Researcher: The target is a bacterial addiction module antidote protein of the HigA family: MNNNRLPNIHPGEILKLDFLEPLNITAYRLSKDIGVTQTRISEILSGKRSITADTALRLSHYFGNTAQFWLNLQTQYDLRQALEENSEVYNQISKFLSDDVA

The starting design is a 75-residue minibinder: SEEEQKRIKEIKEVMQKIIKVLDEASPDDTKEERKSRKARLEKLAAELKKKIAKLKNGKWFGGFYIYVLIQIELQ

Computed backbone of the complex, before any changes:
Amino acid sequence: MNNNRLPNIHPGEILKLDFLEPLNITAYRLSKDIGVTQTRISEILSGKRSITADTALRLSHYFGNTAQFWLNLQTQYDLRQALEENSEVYNQISKFLSDDVA
Amino acid sequence: SEEEQKRIKEIKEVMQKIIKVLDEASPDDTKEERKSRKARLEKLAAELKKKIAKLKNGKWFGGFYIYVLIQIELQ
């Protein structure tokens, strides 16, 4: 069932290693420039806080990408985390319409 | 350094191309449109990997590259 060989990447890791560090932007400067508290930024970067729609919009305006980029990263992380922690629970759920789509 | 900044800028340009291609996806896409998008993403991912390999810090942009690989599998 689980054919995934790729690691689960928190969007905070991407923000830190793929945006802030290469561009020499500190967490402090980011917090000031997008109007989010330094504590919230720190928690996102450490993987303790999810990226909300509000934060995704602020980041997208700052970096020139889309809010959907950040939200897709968060969704992907959340889905994989849930599967890693509780896949048996989900696999035991019977399909409502099994075999009738064929 | 100035050379490293240029490499980072080039990587960001490839990342933006990838994001734009992903933004074109729709639930109504045909199988051929998904196959074409997958091929375009694979080409851009290969370009991205080559550019990342030239950086001194091997950890930079690795997370985005992995994200792209996941998106390719989902097409």

Where do they meet?

Modeller: On binder helix 1, I8, M15 and I19 rest against target P22, F19 and F69, respectively. A binder loop carrying W60 and F61 covers target D18, E21 and P22, and binder helix 3 lies across target L6, I9, F69 and L73. The site is largely hydrophobic, with some acidic side chains. Every structure and effect on binding described here is computed, not measured.

Researcher: Take the best design so far as the baseline for each mutant. Binder F61 contacts target D18 and P22, with a backbone hydrogen bond to D18. What does F61W do?

Modeller: The predicted effect is negative, and the mutant has no reliable placement on the target. Tryptophan may be too bulky for this part of the loop.

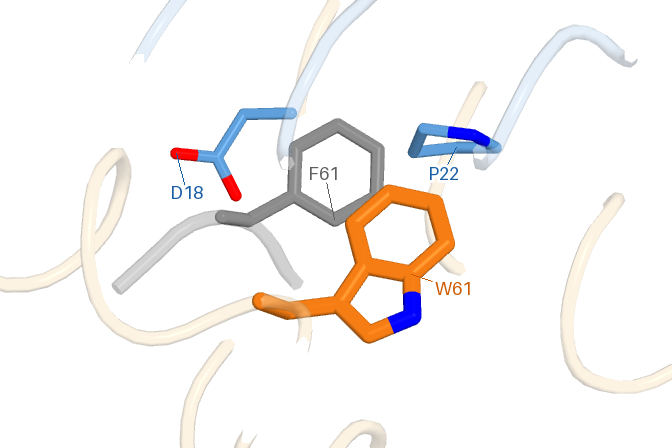
Binder edit F61W near target D18 and P22, with the old side chain gray, the new one orange and target residues blue. Here and below, any dashes link polar atoms that lie close in one sampled model; the text counts only contacts that most of the models share.

Researcher: In helix 3, binder Y67 leans on target L73. How does Y67E fare?

Modeller: It has a large negative predicted effect, with no dependable bound arrangement. Replacing an aromatic ring with a carboxylate probably removes packing and puts a charge against a nonpolar surface.

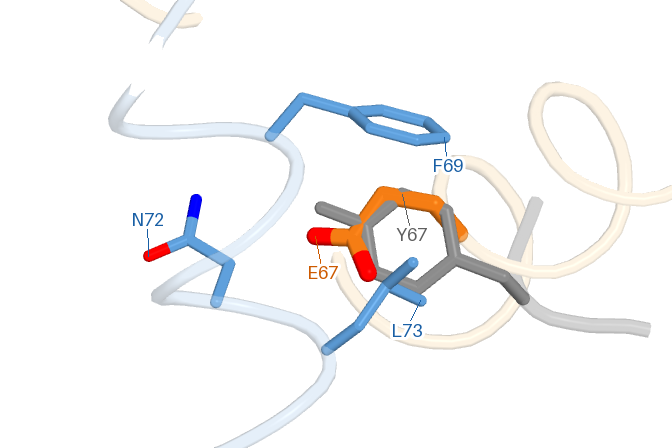
Binder edit Y67E with target F69, N72 and L73.

Researcher: What about I8E, where binder helix 1 meets target P22?

Modeller: The predicted effect is strongly negative, and the binder's position becomes uncertain. Proline's ring offers a hydrocarbon surface, which likely suits isoleucine better than glutamate.

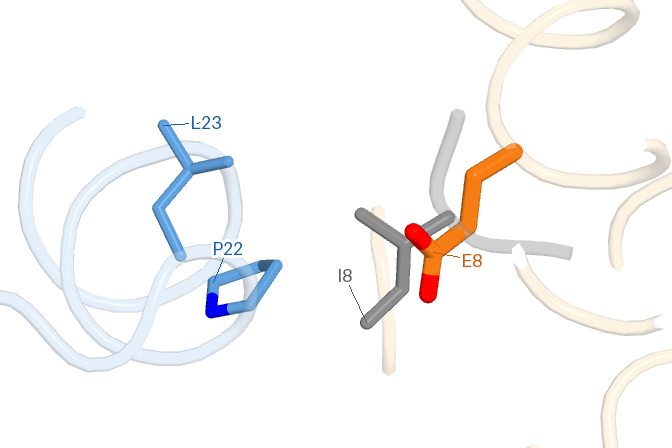
Binder edit I8E beside target P22 and L23.

Researcher: Binder F64, in helix 3, sits against target F69 and hydrogen-bonds through its backbone to target D18. What happens with F64L?

Modeller: A large negative effect is predicted, and no clear docking emerges. Leucine is still hydrophobic, so the size or flat face of the ring may be what matters beside target F69.

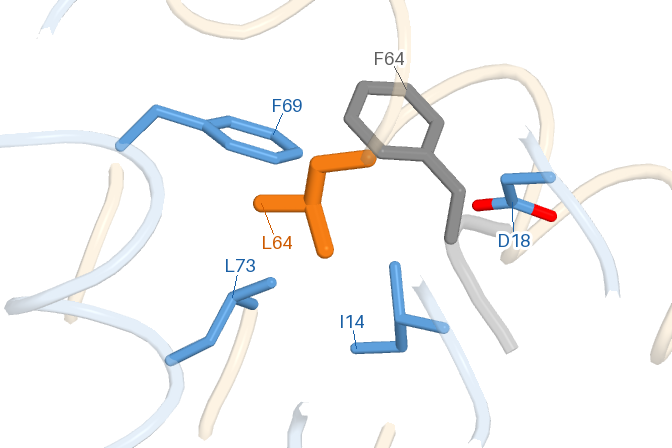
Binder edit F64L among target I14, D18, F69 and L73.

Researcher: Its helix 3 neighbour, G63, only grazes target I9, I14 and D18. What does G63E give?

Modeller: A strongly negative predicted effect, without a trustworthy model of the complex. Glutamate could crowd this spot while bringing its charge close to the acidic target D18.

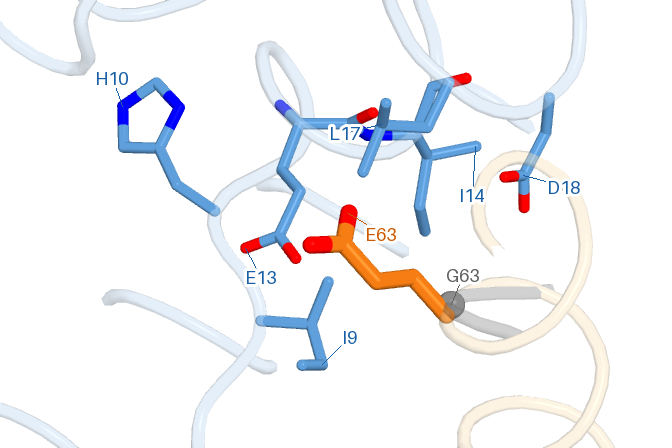
Binder edit G63E laid onto the earlier design's pose, with target I9, E13, I14 and D18.

Researcher: Suppose F64M is paired with I66V. These helix 3 positions contact target F69 and I9, respectively.

Modeller: Together their predicted effect is strongly negative, and the binder cannot be placed with confidence. Losing the ring would fit the F64L result, but the shorter valine might also contribute.

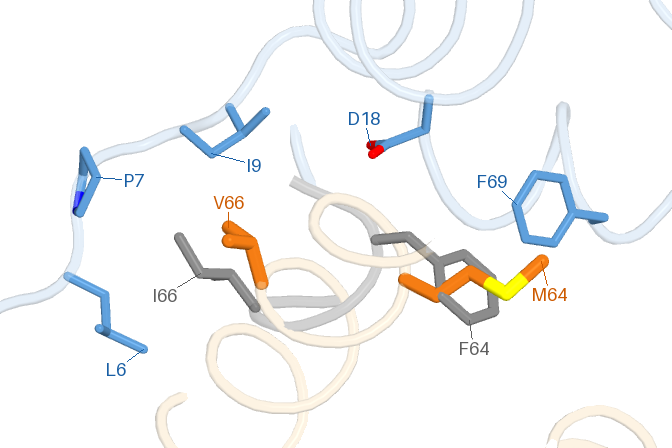
Binder edits F64M and I66V with target L6, I9, D18 and F69.

Researcher: Binder W60 lies over target E21 and P22, and binder I66 against target I9. How about W60G with I66W?

Modeller: The prediction is a large negative effect, with the complex left unresolved. Glycine strips a side chain from the loop, while tryptophan may overfill the space beside helix 3. Either could be responsible.

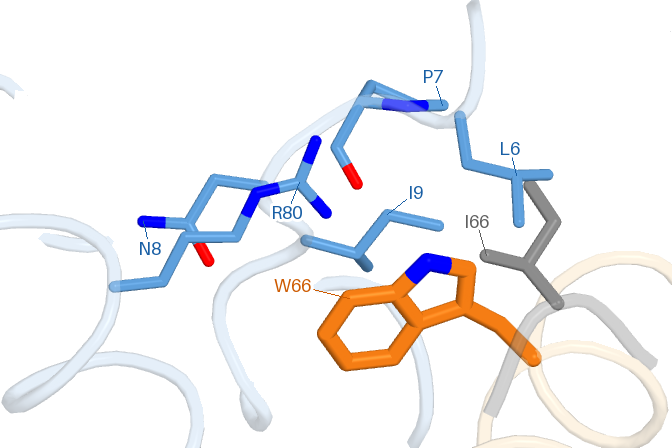
Binder edit I66W with target L6, P7, I9 and R80.

Researcher: In helix 1, binder I8 touches target P22, while binder D23 has no consistent partner. What comes of I8M plus D23N?

Modeller: The predicted effect is strongly negative, and there is no reliable pose to inspect. Alongside I8E, this could mean that isoleucine's branched shape matters, but removing the charge at binder position 23 cannot be ruled out.

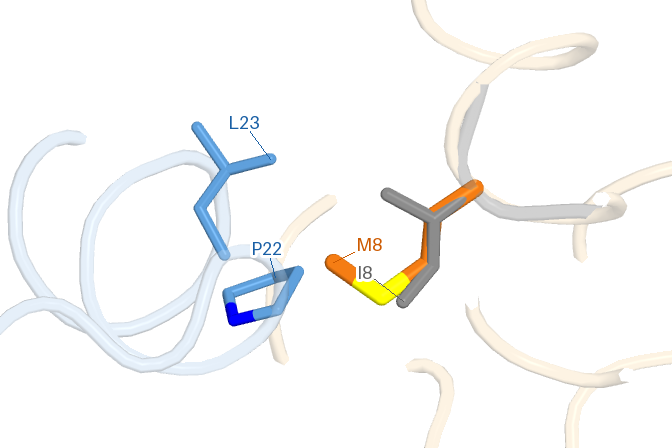
Binder edit I8M laid onto the earlier design's pose, beside target P22 and L23.

Researcher: Back at binder F64, the partner of target F69, what does F64V do?

Modeller: Its predicted effect is large and negative, leaving the docking uncertain. Leucine, valine and, in a pair, methionine have all fared poorly here, suggesting that hydrophobicity alone does not replace the aromatic ring.

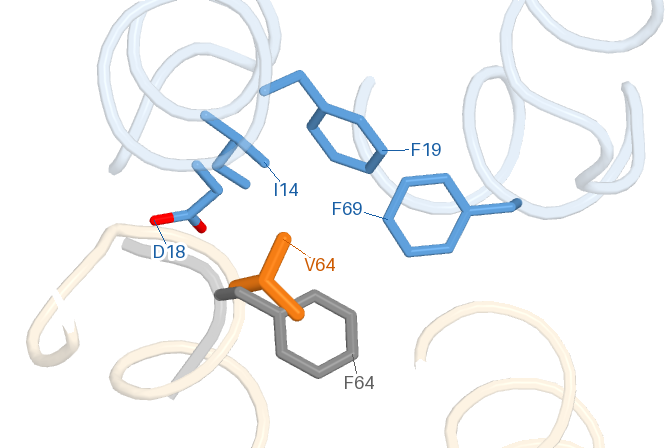
Binder edit F64V with target I14, D18, F19 and F69.

Researcher: What about W60H with G63T? Binder W60 covers target E21 and P22, and binder G63 skims target I9, I14 and D18.

Modeller: The predicted effect is strongly positive, and this mutant becomes the baseline. Binder H60 still covers target E21 and P22, while binder T63 fits against target I9, E13 and I14. Elsewhere, binder D23 gains packing and a hydrogen bond with target T66, and binder F64 gains packing with target D18. The binder may be seated better overall, though this pair alone cannot show which edit helps.

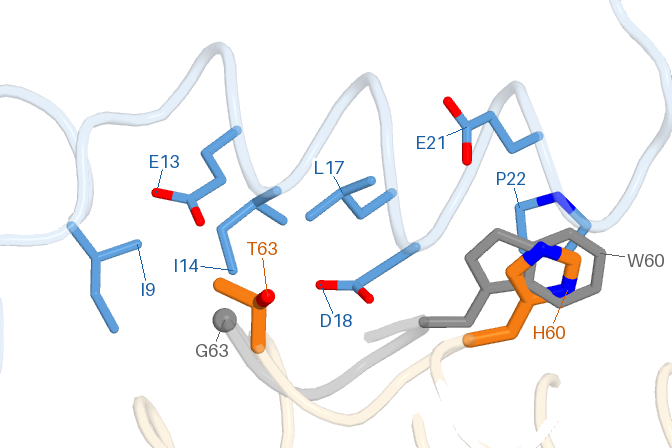
Binder edits W60H and G63T with target I9, E13, I14, E21 and P22.

Researcher: Further along helix 3, binder I70 meets target L6. How does I70M compare?

Modeller: The predicted effect is neutral, so the baseline stays. Methionine keeps target L6 and also reaches target I9. Its greater flexibility may offset the added contact.

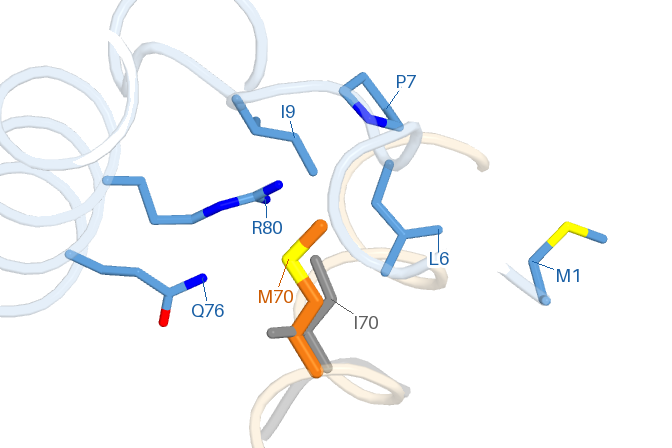
Binder edit I70M with target L6, I9, Q76 and R80.

Researcher: Binder T63 now rests on target I9, E13 and I14. What follows from T63E?

Modeller: A large negative effect is predicted, with no convincing placement. As with G63E, a long acidic side chain probably sits badly near target E13 and D18.

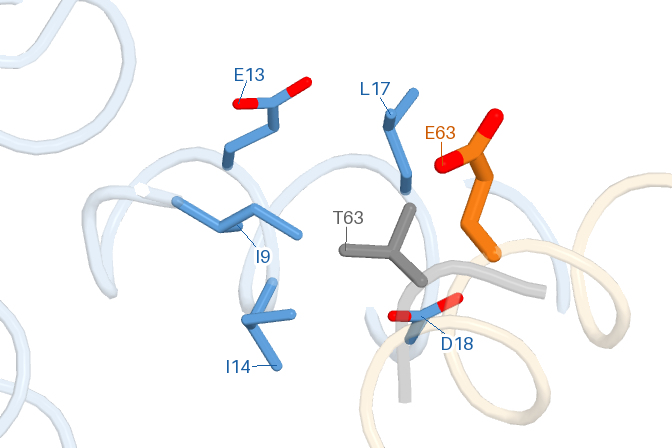
Binder edit T63E near target I9, E13, I14 and D18.

Researcher: On helix 1, binder K12 just brushes target L23. What does K12F do?

Modeller: Its predicted effect is positive, and the edit joins the baseline. The new ring nestles against target F19 and L23. It likely extends the hydrophobic stripe between binder I8 and M15, covering a surface that lysine hardly used.

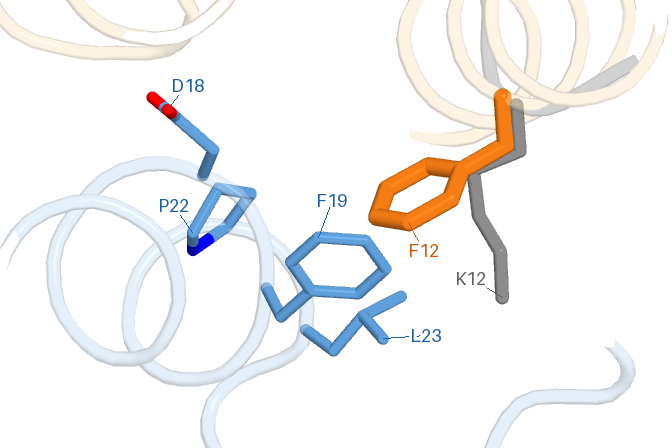
Binder edit K12F with target D18, F19, P22 and L23.

Researcher: And F61Y, in the loop position that contacts target D18 and P22?

Modeller: The predicted effect is negative. Tyrosine retains both contacts and the backbone hydrogen bond, while binder E73 loses touch with target M1. These contacts do not clearly explain the result, but both larger aromatics have now fallen short of phenylalanine.

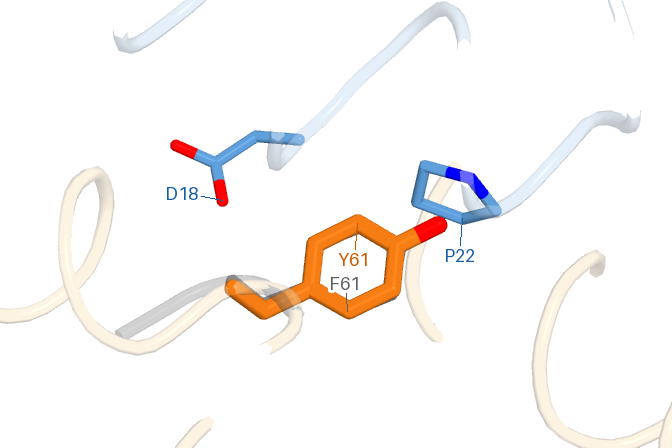
Binder edit F61Y beside target D18 and P22.

Researcher: T63G would remove the side chain lying against target I9, E13 and I14. How does that mutant fare?

Modeller: A positive effect is predicted, making it the new baseline. Glycine only skims target I9, I14 and D18, but binder H60 gains contact with target L17 and a hydrogen bond to target E21, and binder I70 reaches target Q76. Binder E73 loses target M1 here too, so that loss is a poor explanation for F61Y. Having no side chain may let the neighbours settle closer. The result also suggests that W60H drove the earlier paired gain.

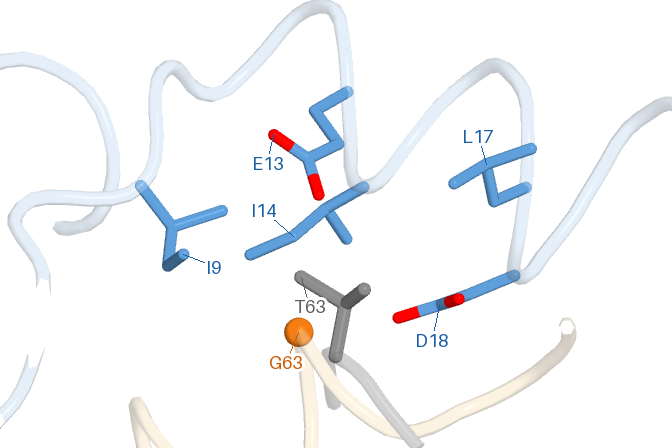
Binder edit T63G with target I9, E13, I14, L17 and D18.

Researcher: Binder Q16, in helix 1, lightly touches target G64 and N65, while S36, in binder helix 2, makes no lasting contact. What about Q16R with S36E?

Modeller: The predicted effect is about nil, and neither edit is kept. Neither new side chain engages the target consistently, and binder K59 loses contact with target L17. Both positions appear peripheral.

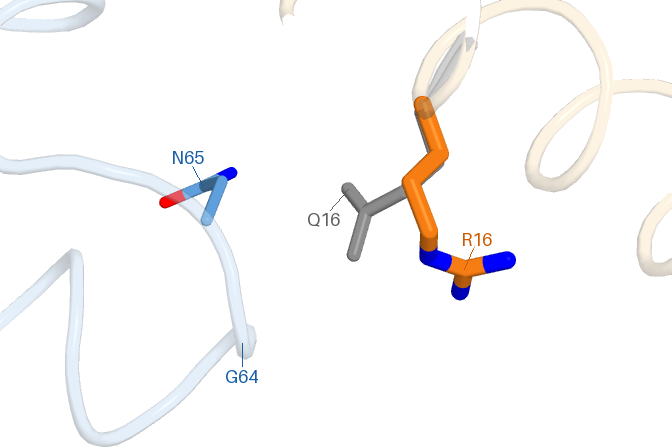
Binder edit Q16R near target G64 and N65.

Researcher: In helix 3, binder I70 now contacts target L6, Q76 and R80, and binder L74 grazes target Q76. What do I70M and L74A do together?

Modeller: They come out neutral in the prediction, leaving the baseline unchanged. Methionine keeps the same partners, alanine has no regular contact, and binder E73 loses target N3. This agrees with the earlier tolerance of I70M.

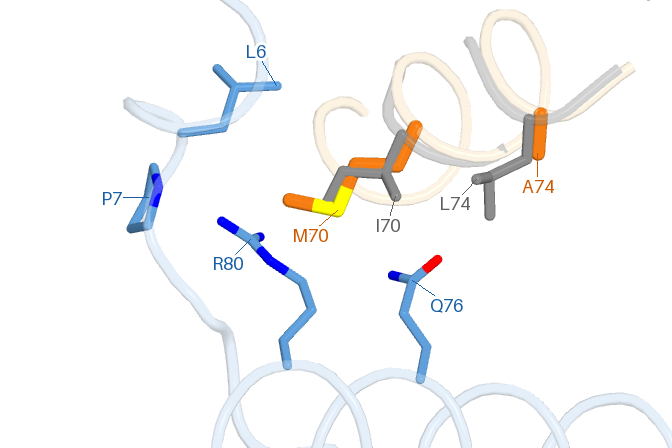
Binder edits I70M and L74A with target L6, P7, Q76 and R80.

Researcher: What if that leucine near target Q76 is enlarged, with L74F?

Modeller: Essentially no effect is predicted, so leucine stays. The ring finds no stable partner, and binder E73 again loses target N3. Binder position 74 probably lies too near the rim for its size to matter much.

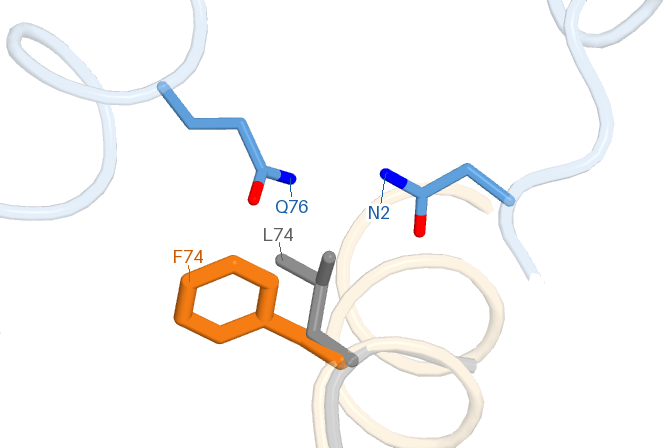
Binder edit L74F with target N2 and Q76.

Researcher: Binder G62, at the start of helix 3, makes glancing contact with target D18. What does G62F do?

Modeller: The predicted effect is neutral, and the edit is not carried forward. Phenylalanine reaches target P7, but binder K59 loses its contact with target L17 and its salt bridge to target E21. The gain and losses may cancel.

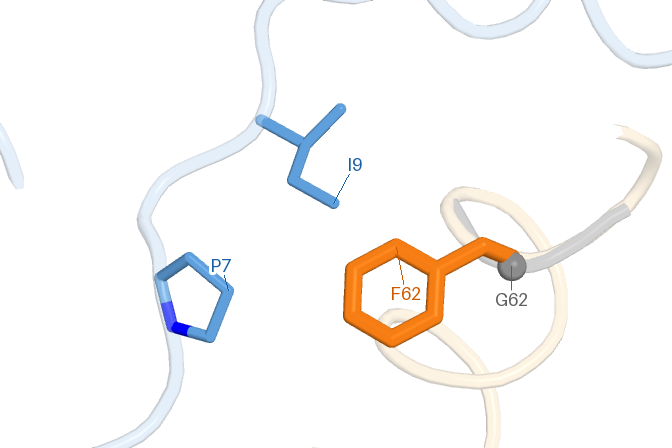
Binder edit G62F beside target P7 and I9.

Researcher: Which design is best overall?

Modeller: The one carrying K12F and W60H, with glycine restored at binder position 63. It has a confidently modelled interface and a large positive predicted effect relative to the start. Its sequence is: SEEEQKRIKEIFEVMQKIIKVLDEASPDDTKEERKSRKARLEKLAAELKKKIAKLKNGKHFGGFYIYVLIQIELQ

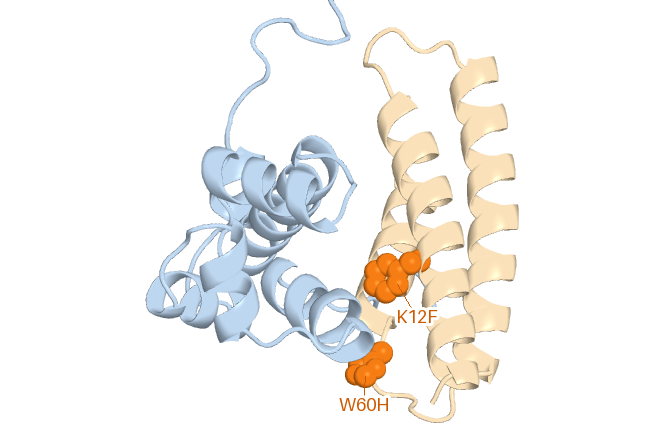
The whole final complex, with the target pale blue, the binder pale orange and the side chains changed by K12F and W60H as orange spheres.

Researcher: So what does this target want from a binder?

Modeller: The predictions favor closely fitted hydrophobic packing, supported by polar contacts. On binder helix 1, I8, F12, M15 and I19 form a nonpolar stripe over target F19, P22, L23 and F69, while binder D23 hydrogen-bonds to target T66.

In the binder loop, they favor histidine at 60 and phenylalanine at 61. Target E21 receives a hydrogen bond from binder H60 and a salt bridge from binder K59, and target D18 is held by the backbones of binder F61 and F64.

On binder helix 3, they favor glycine at 63 and aromatic rings at 64 and 67, facing the patch around target F69 and L73. Medium-sized hydrophobic side chains at binder 66 and 70 cover target L6, P7 and I9, with isoleucine or methionine serving at 70.

The predictions argue against glutamate at binder 8, 63 or 67, a larger ring at 61, and aliphatic replacements at 64. The edits at binder 16, 36, 62 and 74 offer no predicted gain, and an added contact is worth judging by what happens to the contacts around it.